Redesigning a minibinder against a DUF2845 protein

The target is a DUF2845 domain-containing protein from Gammaproteobacteria: MHKRFAALAAPLLYLACASAQADTMRCGSALVSVGDRAFEVQQKCGDPDHRDDVGYTLGSYDRREFKVEEWVYGPRNGVTYILTFEANKLKRIEFKR

The starting design is a 90-residue minibinder: SEPMDSIKKLIEELKNNQGTPMMEILVDDLVDLMREEVAEALKAGKRESRKYRRELKRQIRILLRIAGKNPKKYARQIRKAERYLREANQ

The binder meets the target with two helices. Helix 1 lies against the target's Thr24, Ser29 and Leu31. Helix 2 covers a nonpolar patch formed by the target's Ala22, Val79 and Phe95, and reaches its positively charged Arg26 and Arg97.

All structures and binding outcomes here are computed predictions, not laboratory measurements. Each step mutates the running best, which at first is the starting design.

1. Q: Does Pro21Glu improve binding over the running best? A: Yes, predicted binding improves greatly. The binder's Pro21, early in helix 2, rests on target Phe95. Glutamate keeps that contact and also reaches target Arg97, whose positive charge probably suits an acidic neighbor, although no salt bridge appears between them. On helix 1, Glu13 gains a hydrogen bond to the backbone of target Asp23. Pro21Glu is carried forward.

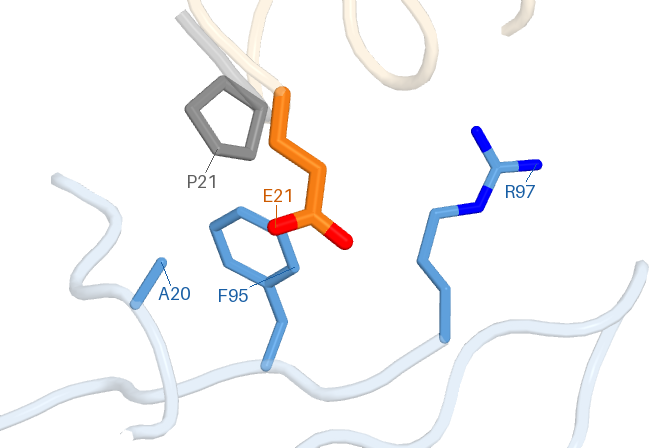
Pro21Glu near target Phe95 and Arg97, with the old side chain gray, the new one orange and target residues blue. Throughout, dashed lines are the polar contacts of just the one model drawn; a bond that most other predictions lack is treated as absent in the text.

2. Q: Would Glu13Thr with Asp32Gln loosen the binder's grip? A: Yes, its predicted grip loosens sharply. Glu13 hydrogen-bonds to target Thr24 and the backbone of target Asp23, while Asp32 forms a salt bridge with target Arg26. With one shortened and both neutralized, the binder has no reliable placement. Either mutation could be responsible.

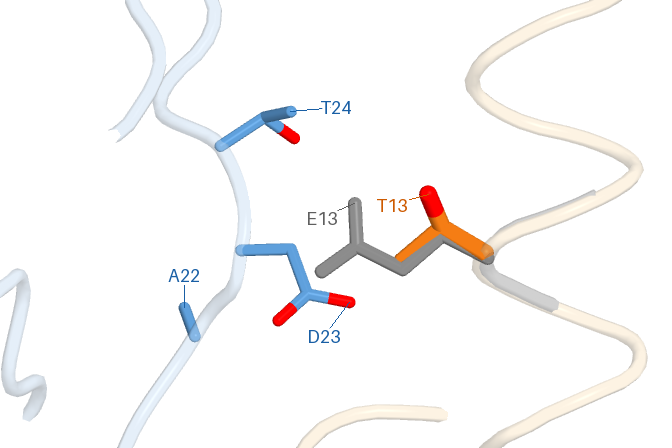
Glu13Thr overlaid on the earlier pose, near target Ala22, Asp23 and Thr24.

3. Q: Is binding better or worse after Gly19Asp? A: Worse, according to the prediction. Neither residue at this binder loop position makes lasting contact with the target, so the contacts do not explain the decline.

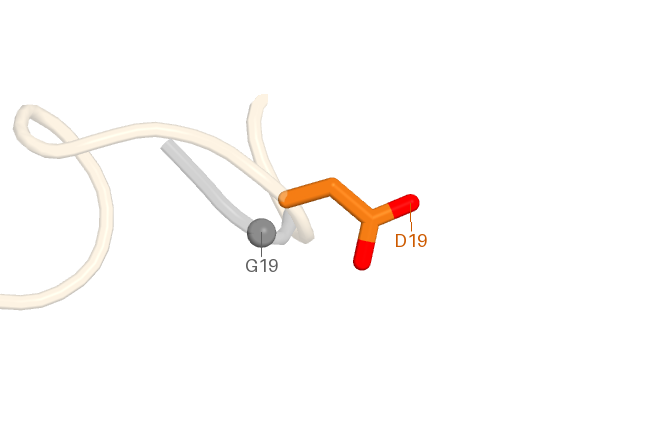
Gly19Asp, with no target residue close enough to draw.

4. Q: How does Ile25Asp change binding? A: It severely erodes predicted binding. Ile25, on helix 2, nestles against target Val79, Phe95 and Arg97, and the mutant finds no convincing fit. Burying a charge against nonpolar side chains probably costs more than the nearby arginine can repay.

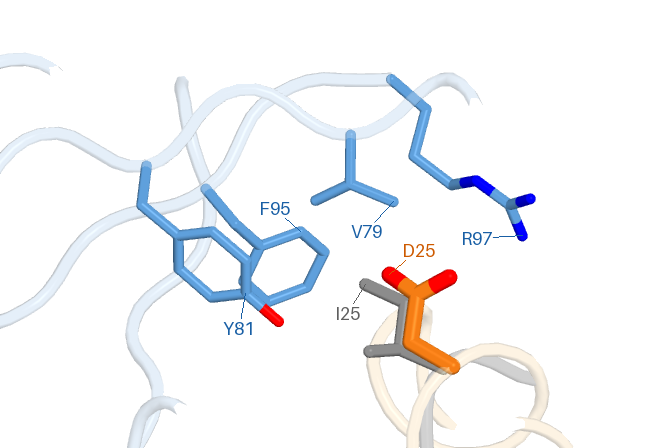
Ile25Asp overlaid on the earlier pose, near target Val79, Tyr81, Phe95 and Arg97.

5. Q: Before Met22Trp and Leu33Lys go on an order sheet, does the pair hurt binding? A: Yes, predicted binding suffers badly. On helix 2, Met22 touches target Ala22 and Phe95, and Leu33 lies against target Arg26 and Ser29. The double mutant cannot be placed with confidence. Lysine may be repelled by that arginine, but this step cannot separate the mutations.

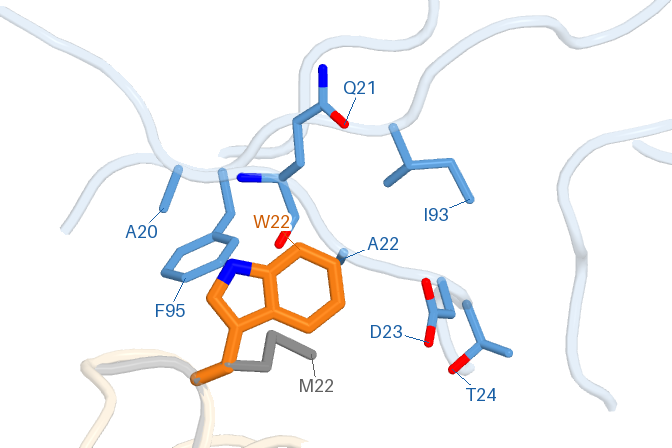
Met22Trp overlaid on the earlier pose, near target Ala22, Asp23, Thr24 and Phe95.

6. Q: Would swapping in Glu2His and Leu10Ser be an upgrade? A: No, a large predicted downgrade, with no dependable binding pose. On helix 1, Glu2 only grazes target Ser29, whereas Leu10 sits against target Leu31. Trading that hydrophobic pairing for a small polar serine is the likelier cause, though it is not tested alone.

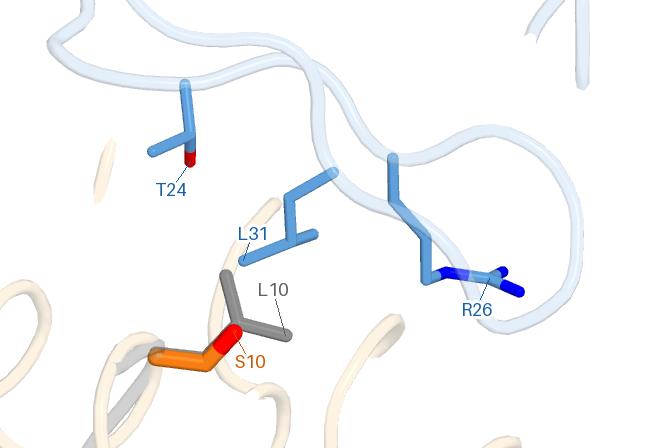
Leu10Ser overlaid on the earlier pose, near target Thr24, Arg26 and Leu31.

7. Q: Compared with the running best, do Lys8Ile and Met22Trp improve binding? A: Yes, predicted binding improves. Position 8, on helix 1, has no lasting target contact before or after. Trp22 keeps methionine's contacts with target Ala22 and Phe95 and extends to target Thr24 and Tyr81. Its broad ring plausibly fills this partly aromatic surface better, although Ile8 may contribute indirectly. The result also casts suspicion on Leu33Lys in step 5. Lys8Ile and Met22Trp are both carried forward.

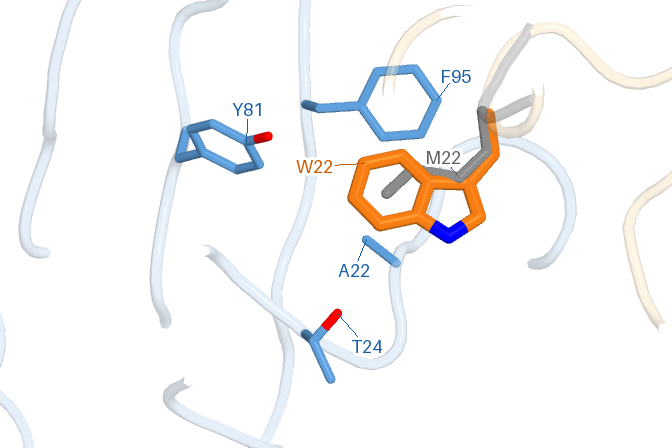
Met22Trp with target Ala22, Thr24, Tyr81 and Phe95.

8. Q: Would an Asp29Asn variant lose grip on the target? A: Yes, its modelled grip is far weaker. Asp29, on helix 2, lies against target Arg26 and forms a salt bridge with it. Asparagine is nearly the same size but neutral, and the variant has no reliable pose, which suggests that the charge itself matters.

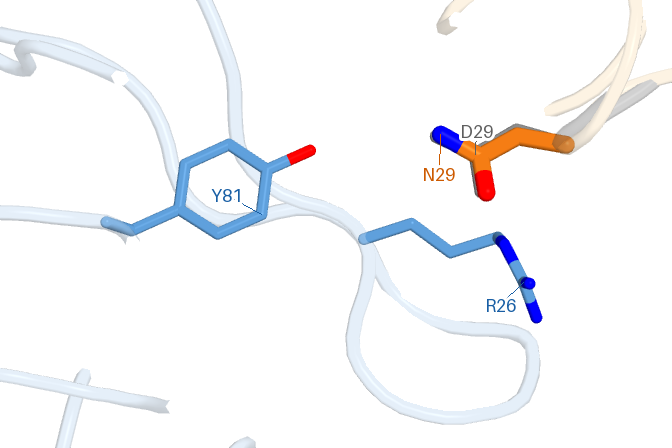
Asp29Asn overlaid on the earlier pose, near target Arg26 and Tyr81.

9. Q: Does the binder do better or worse with Glu13Ser and Ile25Thr? A: Much worse, the prediction says. Position 13 trades its contacts with target Thr24 for a hydrogen bond to target Asp23, which the binder's Trp22 now bonds to as well. Position 25 gives up its packing against target Val79, Phe95 and Arg97 for a hydrogen bond to that arginine. The new polar contacts apparently cannot replace the lost packing, though each mutation's share is unknown.

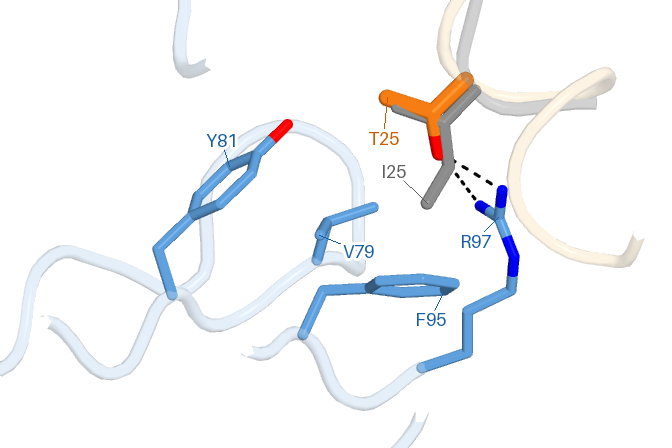
Ile25Thr with target Val79, Tyr81, Phe95 and Arg97.

10. Q: What do Leu10Thr and Glu13Phe do to binding? A: They greatly weaken predicted binding. Leu10 leans on target Leu31 and Glu13 hydrogen-bonds to target Thr24, but the mutant's placement is too uncertain to show new contacts. As in step 6, a smaller polar residue replaces Leu10, though the bulky phenylalanine could also be at fault.

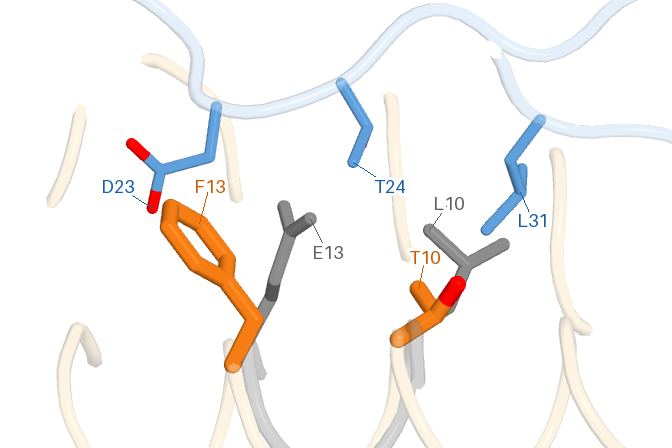
Leu10Thr and Glu13Phe overlaid on the earlier pose, near target Asp23, Thr24 and Leu31.

11. Q: Does Glu24Val hurt binding? A: Yes, computed binding suffers heavily. Glu24, on helix 2, forms a salt bridge with target Arg97. Valine still touches the arginine but cannot pair with its charge, and a new hydrogen bond from binder Lys9 to target Ser33 does not make up the difference. Contact alone seems insufficient here.

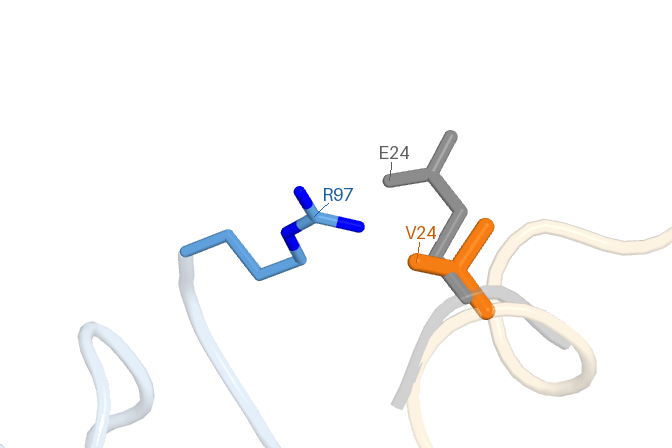
Glu24Val with target Arg97.

12. Q: Suppose Ile25Asp goes into the running best now that it carries Ile8 and Trp22. Is that an upgrade? A: No, it is again a steep predicted downgrade. Isoleucine's fit against target Val79, Phe95 and Arg97 gives way to an uncertain pose. The larger residue at binder position 22 apparently does not make a charge here tolerable.

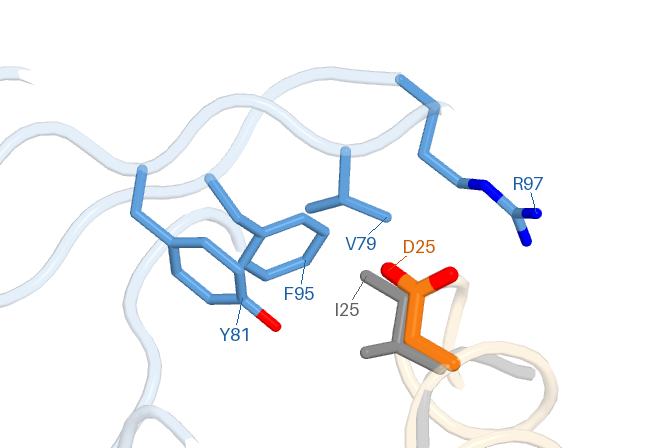
Ile25Asp overlaid on the earlier pose, beside target Val79, Tyr81, Phe95 and Arg97.

13. Q: Does the Trp22Ile version improve on the running best? A: No, predicted binding declines steeply. Isoleucine still touches target Ala22 and Phe95 but misses target Thr24 and Tyr81. The binder also loses packing between its Glu13 and target Thr24, and between its Ile25 and target Arg97. Being hydrophobic is seemingly not enough at position 22, where reach and shape also count.

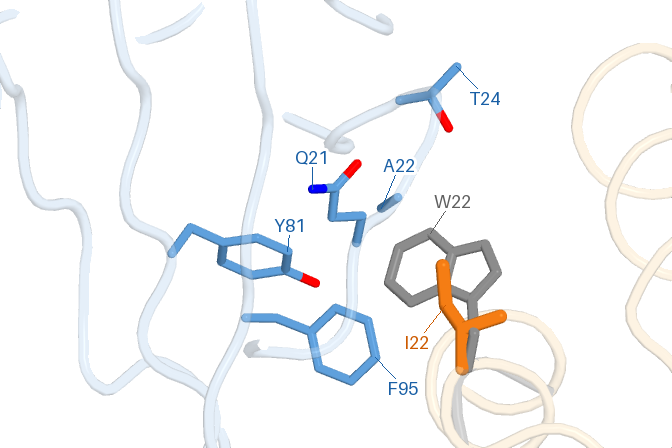
Trp22Ile with target Ala22, Thr24, Tyr81 and Phe95.

14. Q: Would Glu21Asn with Ile25Leu loosen the binder's hold? A: Yes, its predicted hold is far looser, and no trustworthy pose emerges. Glu21 and Ile25 both lie against target Phe95 and Arg97. Asparagine removes charge and length, while leucine stays hydrophobic but branches differently. Either could disturb this shared patch.

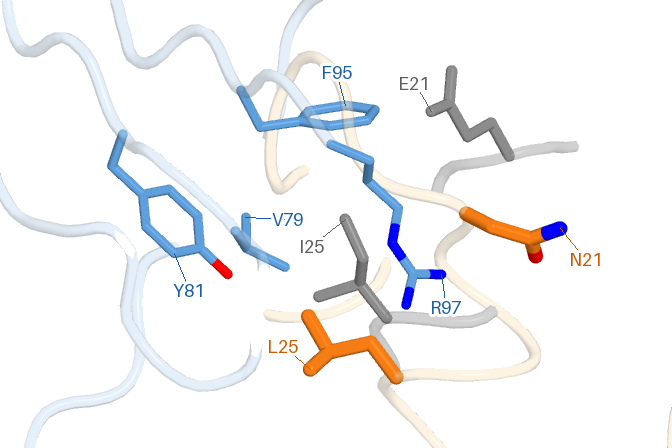
Glu21Asn and Ile25Leu overlaid on the earlier pose, near target Val79, Phe95 and Arg97.

15. Q: Is binding better or worse after Glu21Pro? A: Far worse, as modelled. Glutamate's contacts with target Phe95 and Arg97 disappear, and the restored proline makes no consistent contact of its own. This reversal supports step 1: the long acidic side chain seems to suit the spot, with either methionine or tryptophan next to it.

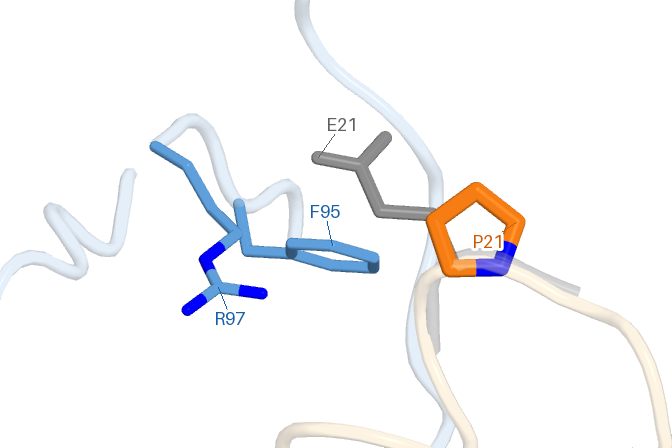
Glu21Pro with target Phe95 and Arg97.

16. Q: How do Glu24Asp and Asp32His change binding? A: They sharply erode predicted binding, leaving the binder's position unresolved. Glu24 forms a salt bridge with target Arg97, as Asp32 does with target Arg26. Aspartate keeps the charge with less reach, and histidine gives up the negative charge altogether, so either pairing, or both, may fail.

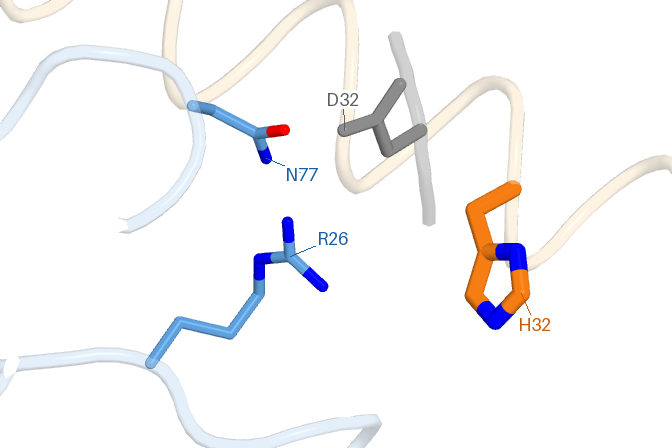
Asp32His overlaid on the earlier pose, near target Arg26 and Asn77.

17. Q: Would adding Glu13Leu and Gly19Asp hurt binding? A: No, the pair is predicted to help. Glu13 hydrogen-bonds to target Thr24 but holds its negative charge close to target Asp23. Leucine rests against both without that repulsion, and binder Trp22 gains packing and a hydrogen bond with target Asp23. Position 19 still has no lasting contact. Since Gly19Asp alone is unfavorable in step 3, leucine is the likelier source of the gain, although the background differs. Both mutations are carried forward.

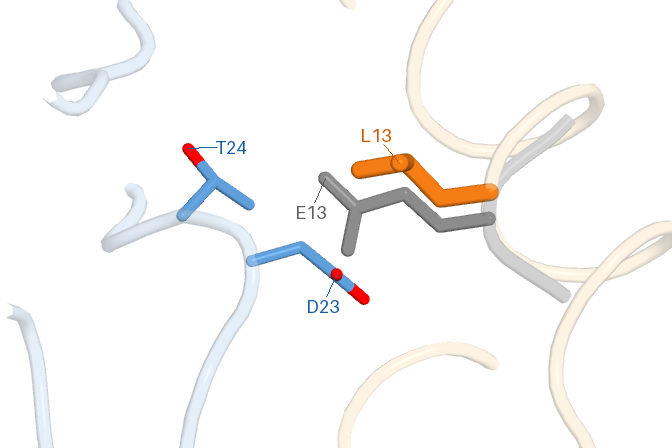
Glu13Leu with target Asp23 and Thr24.

18. Q: Would Ser6Tyr with Trp22Ile be an upgrade? A: No, a major predicted downgrade, without a credible pose. Ser6, on helix 1, hydrogen-bonds to the backbone of target Ser29 and touches target Leu31, where tyrosine may be too bulky. Trp22 spans target Ala22, Asp23, Thr24, Tyr81 and Phe95. Trp22Ile is already costly alone in step 13, so tyrosine's effect is unclear.

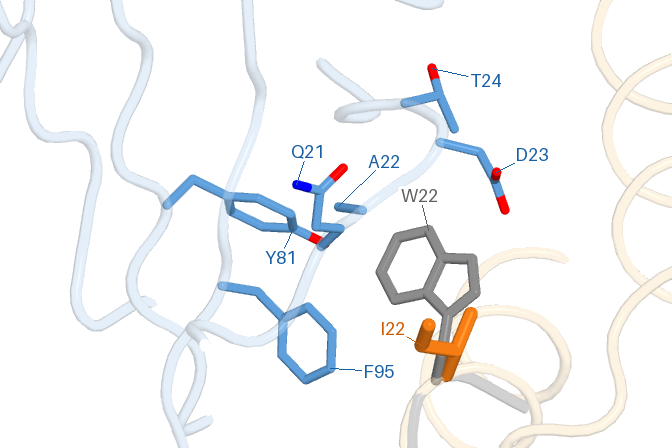
Trp22Ile overlaid on the earlier pose, near target Ala22, Asp23, Thr24, Tyr81 and Phe95.

19. Q: Does Pro3Thr improve binding over the running best? A: No, predicted binding is on a par. Pro3, early in helix 1, rests on target Ser29. Threonine only brushes it, but binder Glu2 gains a hydrogen bond to that serine and packs against it and target Ala30. The changes may offset each other, and the running best keeps Pro3.

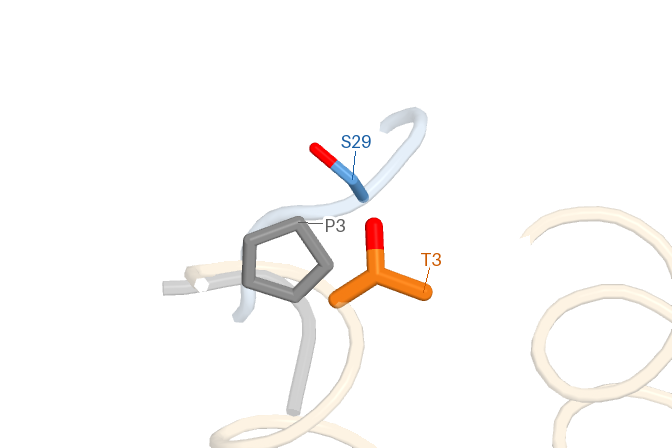
Pro3Thr with target Ser29.

The overall best design comes from step 17 and is predicted to bind far better than the start, with a confidently modelled interface. It carries Lys8Ile, Glu13Leu, Gly19Asp, Pro21Glu and Met22Trp.

Its sequence is: SEPMDSIIKLIELLKNNQDTEWMEILVDDLVDLMREEVAEALKAGKRESRKYRRELKRQIRILLRIAGKNPKKYARQIRKAERYLREANQ

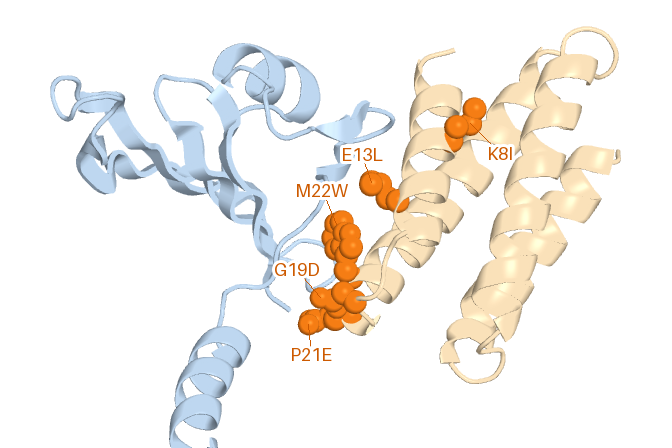
The whole final complex, with the target pale blue, the binder pale orange and side chains that differ from the start as orange spheres.

What does this target want from a binder? The predictions favor a hydrophobic center on helix 2 with acids around it. The binder's Trp22 spreads across target Tyr81, Phe95 and the loop from Ala22 to Thr24, while its Ile25 covers target Val79 and Phe95. Binder Glu21 and Glu24 meet target Arg97, and binder Asp29 and Asp32 pair with target Arg26, which binder Leu33 also rests against. Single mutations support the choices at positions 21, 22, 24, 25 and 29, whereas the evidence for 32 and 33 comes only from paired changes.

On helix 1, also judging from pairs, the predictions favor a small Ser6 and a hydrophobic Leu10 against target Leu31, and leucine at position 13 beside target Asp23. Removing the charge at 13 is no guarantee, since the variants with threonine, serine or phenylalanine there all fare poorly alongside their second mutations. Binder position 3 tolerates threonine, and Ile8 and Asp19 have no demonstrated benefit of their own.

The changes to avoid, by these predictions, are a charged or polar residue at binder position 25, isoleucine in place of Trp22, proline at 21, and loss of the acids that face the target's arginines.